Reading the interface of a minibinder for a DNA repair methyltransferase

The binder covers a surface formed by two helices, a short stretch of strand and neighbouring loops on a methylated-DNA/protein-cysteine methyltransferase from Betaproteobacteria. All structures and binding effects described here come from computational prediction, not from laboratory measurement.

Target sequence: MTEFAAVIELPFGHFGIRTAEDRVQELVFLPPDATPKSPDNLLAERAAHQIALWIEDPDRPFDLPLVERGTAFQRRVWAAITAIPRGRQRRYGSIAAELGSAARAVGQACGANPFPLVVPCHRVVAAGSLGGFANATDGYLISAKRWLLEFEARS

Starting binder, 65 residues: QRGLSARFTLRIFERALRRAARSGDPVLRSIARWLERQARRYGVDRDPRLARRKARILREFRRAR

Folding the sequences together gives this model.
């Protein structure tokens, strides 16, 4: 694990950016009390700028070089998630049916997403609830998911 | 690096303020405030030209502060 290249404040908490070898290695939701850190390289700055643009206009696409990660199944889940439009949501079971799998396996792949926001896993929900987020069911991670869904519902 | 980041963030701050003013949406106002803080962290108040531009933006859209 590399040190964070940046820790930026977002409206719902802090957000960590890890970079190495000219690629984004990981994006991480952090609690509100995390210590901010200015970007220490150009790619981290580019990522921070694109996140700020996205907060201003959530229809803006991300264009970042991401490290290749994940099993074939995880990558199929993440591709399906990336296809969910802003302001829309899908159920874990719906994605599972599309991929010939089970909702629990889709949930595990969502929790393993190394690039939240860019791969918008907050848009996947359980029937009748938000479900979990990043393997949590309460605390700042669920608050971030709620904020993101409410934010994206606006026009 | 820092000058580019400050100017960039100030530009999107102005866009966010304009959207908030048109809609009256308090969430959009909070996003504009957040962008102002980011612009400050990137040094907008230390560059006299950017600080003057921020002041003009704020006078135009008083509700943002």
């Amino acid at each position: 694990m590399t040190e964070f290249a940046a820790v930026i404040e977002l409206p719902f908490g802090h957000f960590g950016i890890r970079t190495a070898e000219d690629r984004v290695q990981e994006l991480v939701f952090l609690p509100p009390d995390a210590t901010p850190k200015s970007p220490d390289n150009l790619l981290a700055e580019r990522a921070a700028h694109q996140i700020a643009l996205w907060i201003e206009d959530p229809d803006r696409p991300f264009d970042l070089p991401l490290v290749e990660r994940g099993t074939a199944f995880q990558r199929r889940v993440w591709a399906a998630i990336t296809a969910i439009p802003r302001g829309r949501q899908r159920r874990y079971g719906s994605i599972a049916a599309e991929l010939g799998s089970a909702a629990r396996a889709v949930g595990q792949a969502c929790g393993a997403n190394p690039f939240p926001l860019v791969v918008p896993c907050h848009r996947v929900v359980a029937a009748g609830s938000l479900g979990g987020f990043a393997n949590a069911t309460d605390g700042y991670l669920i608050s971030a998911k709620r904020w993101l869904l409410e934010f994206e519902a606006r026009s | 690096q820092r000058g580019l980041s400050a100017r960039f963030t100030l530009r999107i701050f102005e866009r966010a303020l304009r959207r908030a003013a048109r809609s009256g949406d308090p969430v959009l106002r909070s996003i504009a405030r957040w962008l102002e803080r980011q612009a400050r962290r990137y040094g907008v108040d230390r560059d006299p030209r950017l600080a003057r531009r921020k002041a003009r933006i704020l006078r135009e859209f008083r509700r943002a502060r």

Mutated positions always belong to the binder, which meets the target with its first two helices. Each variant is made from and compared with the incumbent, the best design so far.

Q: In the first helix, I12 rests on target A52 and L53, while R19 bonds to the side chain and backbone of target E56. What follows from I to Y at position 12 and R to Y at position 19?

A: The modelled interface deteriorates, and the binder has no reliable placement. Crowding at 12 or lost charge pairing at 19 could be responsible.

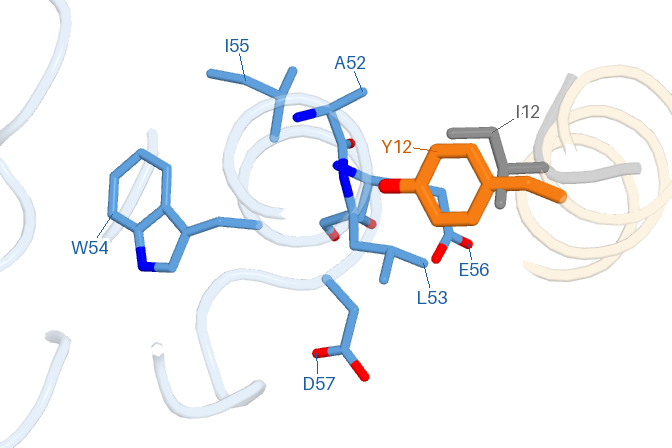
I to Y at position 12, overlaid on the earlier pose near target A52, L53 and E56, with the old side chain gray, the new one orange and target residues blue. Throughout, dashed lines are the polar contacts of just the one model drawn; only those that persist from model to model count as bonds in the text.

Q: R41, in the second helix, forms a salt bridge with target E9. How does R to P at position 41 fare alongside I to V at position 12, over target A52 and L53?

A: Predicted binding is weaker, with no dependable pose. Proline may disrupt the helix, though the shorter valine could also contribute.

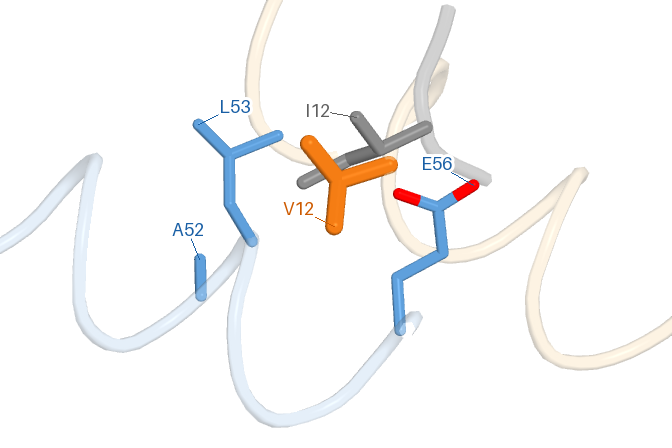
I to V at position 12, with target A52, L53 and E56.

Q: A16 grazes target E56. W34 lies against target E9, L10, P11, A52 and I55 and hydrogen-bonds to the E9 backbone. What about A to K at position 16 with W to H at position 34?

A: The pair is predicted to be deleterious, leaving the docking uncertain. Histidine probably cannot fill tryptophan's broad footprint, but neither mutation is tested alone.

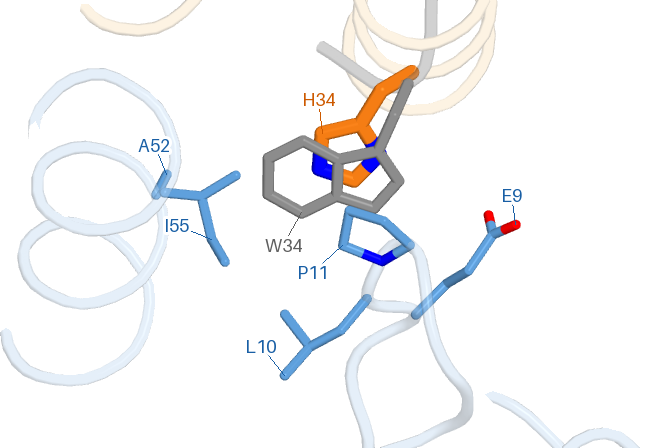
W to H at position 34, overlaid on the earlier pose near target E9, L10, P11, A52 and I55.

Q: Q1 has no lasting target contact, and R41 pairs with target E9. What comes of Q to N at position 1 with R to P at position 41?

A: Predicted binding weakens, and no clear pose emerges. Both proline variants fare alike, which suggests helix disruption.

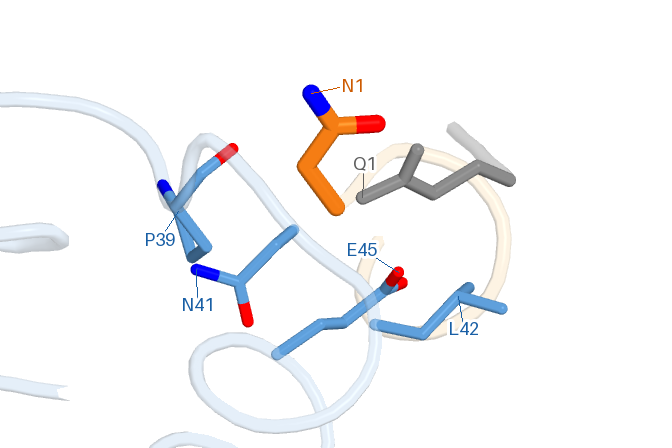
Q to N at position 1, overlaid on the earlier pose near target P39 and E45.

Q: S5 hydrogen-bonds to target E45 and H49, and loop residue D25 forms a salt bridge with target R154. What do S to T at position 5 and D to E at position 25 do?

A: They are predicted to be neutral, so the incumbent stays. E25 keeps the salt bridge, while T5 only brushes E45 and H49, suggesting those hydrogen bonds are dispensable.

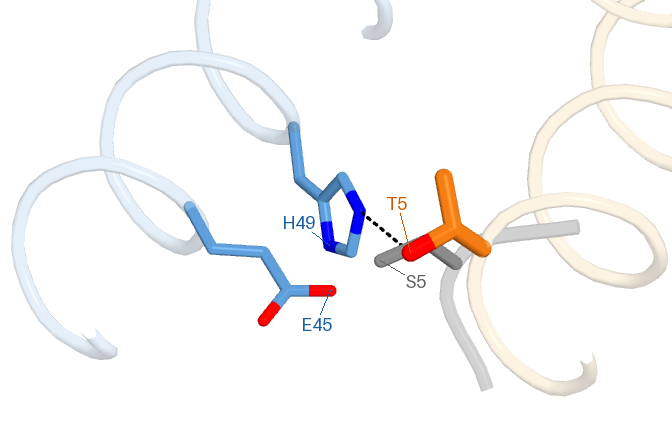
S to T at position 5, with target E45 and H49.

Q: F8 leans on target H49 and L53, and I31 on target I55, W147 and F151. How do F to S at position 8 and I to V at position 31 compare?

A: Predicted binding hardly changes. S8 barely reaches H49, but V31 retains all three hydrophobic partners. Binder V27 gains target F151 as binder I12 loses target A52, so gains may offset losses.

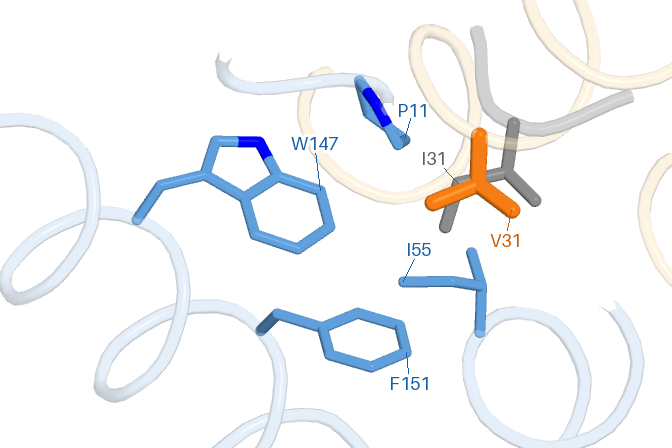
I to V at position 31, with target I55, W147 and F151.

Q: R19 engages both the charge and the backbone of target E56. What is the effect of R to V at position 19 alone?

A: The modelled interface deteriorates, without a trustworthy pose. Valine, like tyrosine earlier, probably cannot replace the long, positive hydrogen-bond donor.

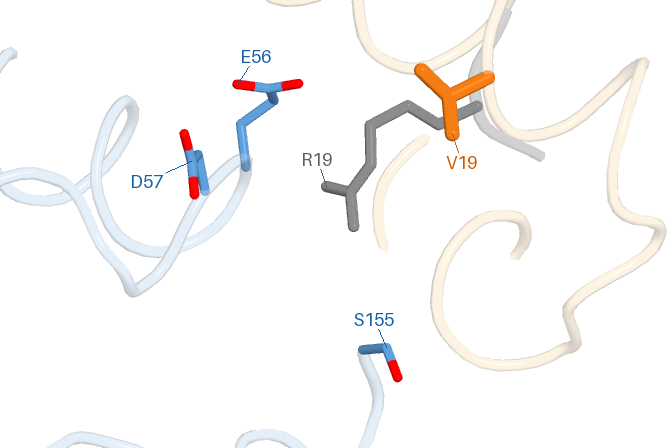
R to V at position 19, overlaid on the earlier pose near target E56 and D57.

Q: R41 touches target E9 and pairs with its charge. What happens with R to K at position 41?

A: The mutation is predicted to be neutral. K41 makes no persistent contact, so this salt bridge appears optional.

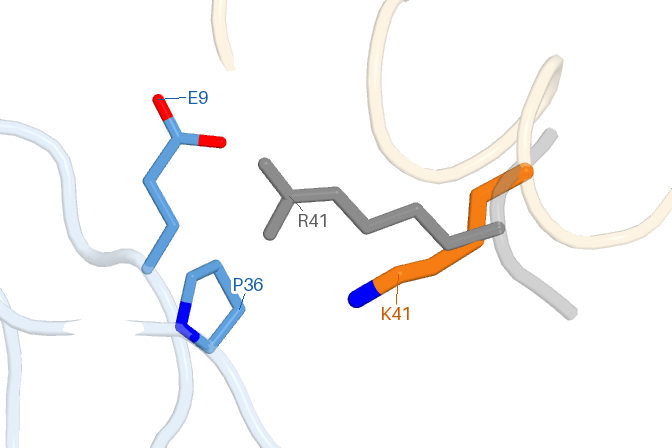
R to K at position 41, with target E9 and P36.

Q: S5 bonds to target E45 and H49, and R41 to target E9. What if S to A at position 5 accompanies R to K at position 41?

A: Predicted binding is weaker, and the pose is unresolved. Since K41 alone is tolerated, A5 or the combination is implicated. Lost hydrogen bonds are an incomplete explanation, because T5 loses them too.

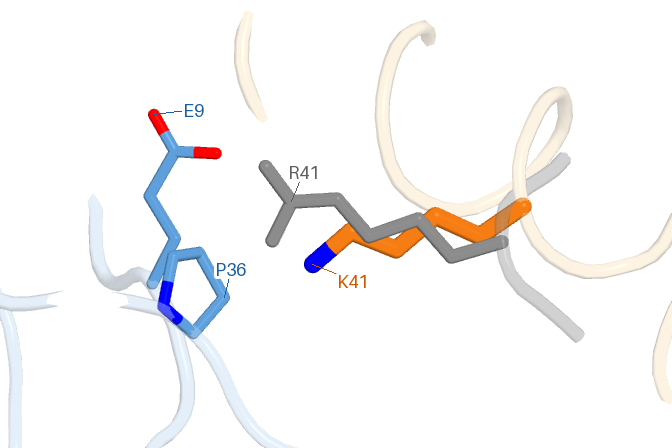
R to K at position 41, with target E9 and P36.

Q: In the second helix, V27 touches target R154, and S30 has no regular partner. What results from V to I at position 27 and S to Q at position 30?

A: The modelled interface improves greatly, and this variant becomes the incumbent. I27 reaches target W147, E150 and F151 as well as R154. Q30 rests on target P11 and hydrogen-bonds to its backbone and to W147. Both larger side chains seem to fill unused space, although their shares are not separated here. Binder R41 loses its salt bridge.

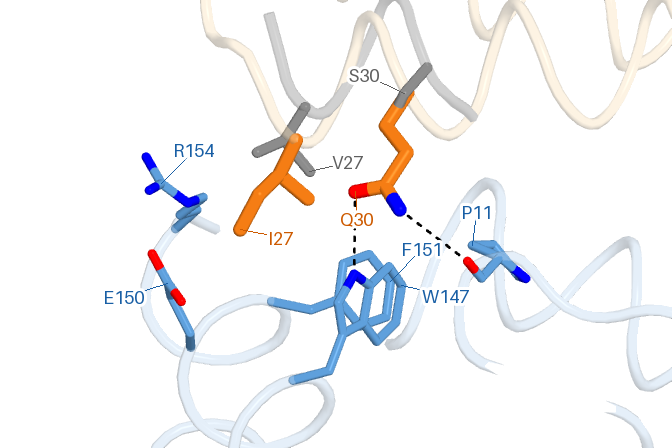
V to I at position 27 and S to Q at position 30, with target P11, W147, E150, F151 and R154.

Q: L4 makes no sustained target contact, while S5 bonds to target E45 and H49. How do L to E at position 4 and S to E at position 5 fare?

A: Predicted binding is much weaker. E4 finds no partner, E5 just skims H49, and binder I12 loses target A52, although binder R41 regains target E9. Repulsion between the new glutamates and target E45 is plausible.

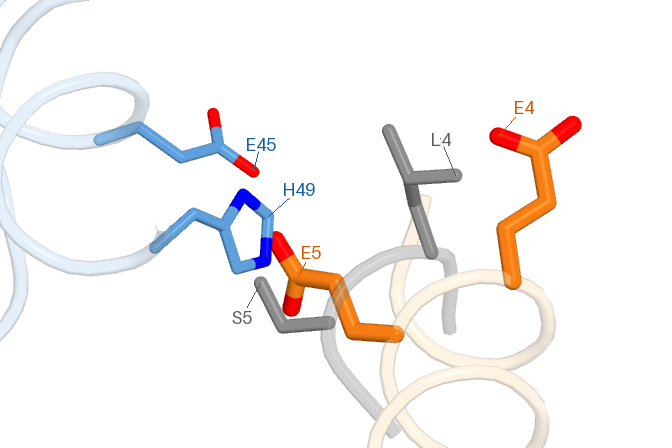
L to E at position 4 and S to E at position 5, with target E45 and H49.

Q: R15, in the first helix, lies against target E56 and forms a salt bridge with it. What does R to A at position 15 do?

A: It is predicted to be strongly deleterious. A15 scarcely touches E56, apparently lacking both the reach and the polar group to hold it.

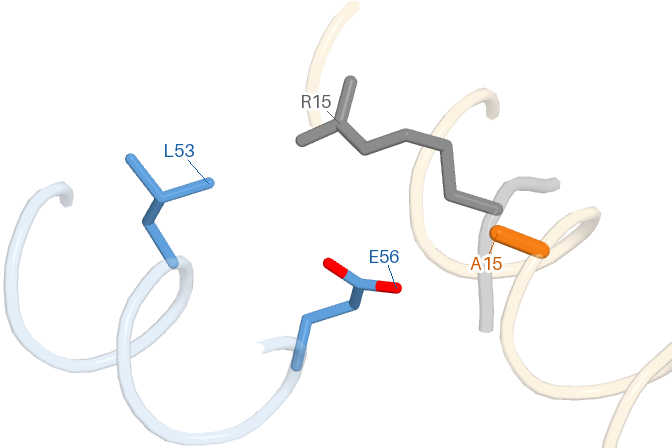
R to A at position 15, with target L53 and E56.

Q: I12 sits on target A52, and R15 pairs with target E56. What about I to L at position 12 with R to H at position 15?

A: The modelled interface is about as good as before. L12 contacts A52 and E56, and H15 hydrogen-bonds to E56. Binder R19 and R41 regain their salt bridges, while binder S5 loses its hydrogen bonds. In this setting, a polar contact at 15 seems able to stand in for arginine.

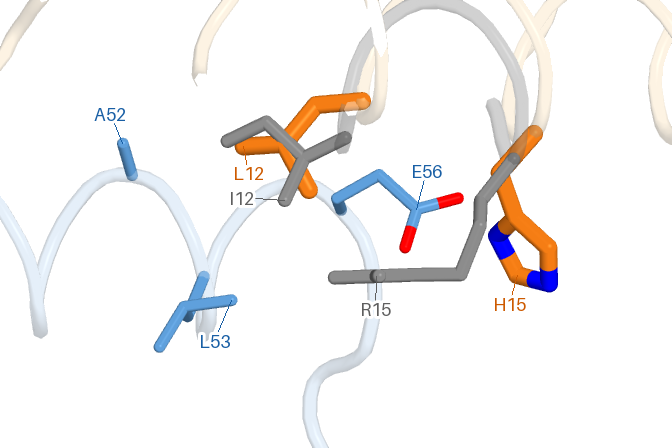
I to L at position 12 and R to H at position 15, with target A52, L53 and E56.

Q: In the incumbent, Q1 touches and hydrogen-bonds to target E45. What follows from Q to S at position 1?

A: Predicted binding stays level. S1 makes only glancing contact with E45, so this terminal bond probably contributes little.

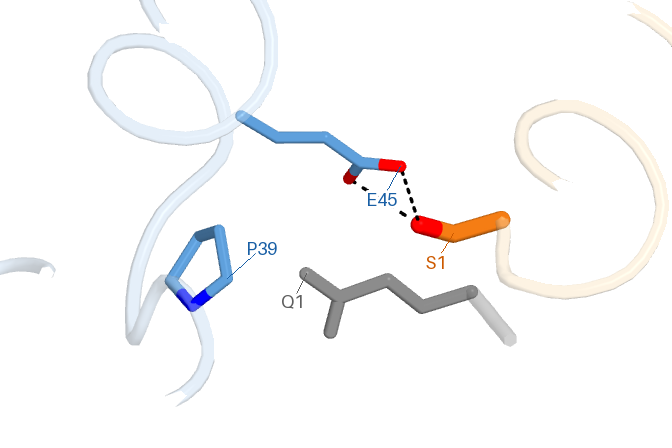
Q to S at position 1, with target P39 and E45.

Q: F8 covers target H49 and L53, and I12 touches target A52. What comes of F to A at position 8 with I to L at position 12?

A: Together they are predicted to be neutral. A8 leaves the interface and binder S5 loses its hydrogen bonds. However, L12 spans target A52, L53 and E56, and binder L4 meets target H49, which may compensate.

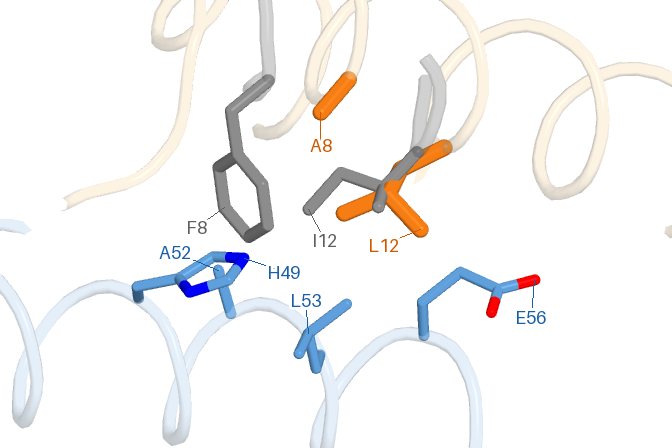
F to A at position 8 and I to L at position 12, with target H49, A52, L53 and E56.

Q: Q30 hydrogen-bonds to target W147 and the backbone of target P11. What is the effect of Q to L at position 30?

A: The modelled interface deteriorates sharply. L30 holds no stable contact. Leucine is similar in size but has no amide, so glutamine's hydrogen bonds likely matter.

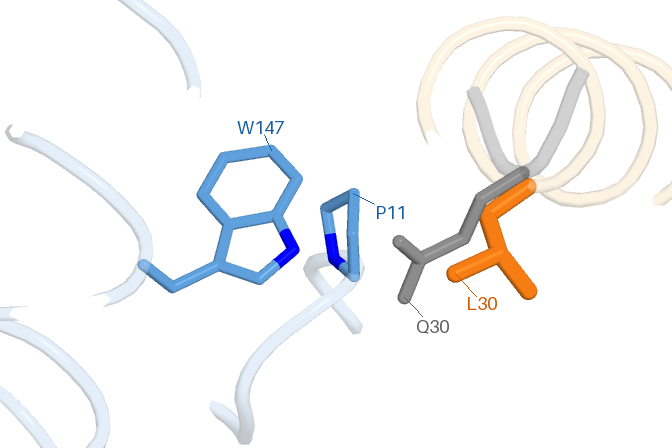
Q to L at position 30, with target P11 and W147.

Q: T9, in the first helix, has no consistent target contact. What happens with T to Y at position 9?

A: Predicted binding is much stronger, and this variant becomes the incumbent. Y9 settles against target H49 and A52, its ring probably covering surface that threonine cannot reach. Binder R41 also recovers its salt bridge with target E9.

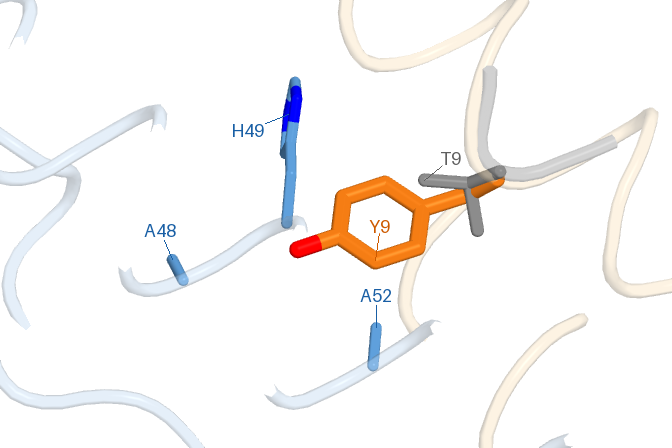
T to Y at position 9, with target A48, H49 and A52.

The best design overall carries Y9, I27 and Q30. Its interface is modelled with confidence, and its predicted binding is far stronger than that of the starting binder.

Final sequence: QRGLSARFYLRIFERALRRAARSGDPILRQIARWLERQARRYGVDRDPRLARRKARILREFRRAR

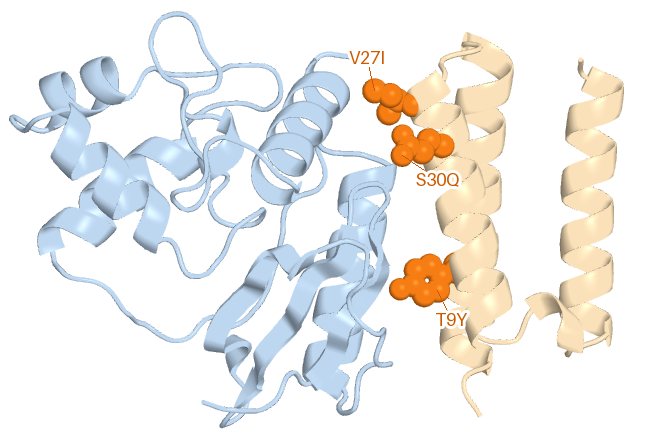
The final complex, with the target pale blue, the binder pale orange and side chains that differ from the start as orange spheres.

The predictions favor an aromatic ring at binder position 9 over target H49 and A52, and branched hydrophobic residues at 27 and 31 against the target patch around W147 and F151. Between them, glutamine at 30 links target P11 and W147. Target E56 is best served by arginine at 19 and a hydrogen-bonding partner at 15. Tryptophan at 34 and isoleucine or leucine at 12 appear worth keeping, although they are only varied alongside other mutations. Positions 1 and 8 look more forgiving, as does lysine alone at 41.

The predictions argue against alanine at 15, valine at 19 and leucine at 30. Less certainly, they disfavor proline at 41, alanine at 5 and acidic side chains near target E45.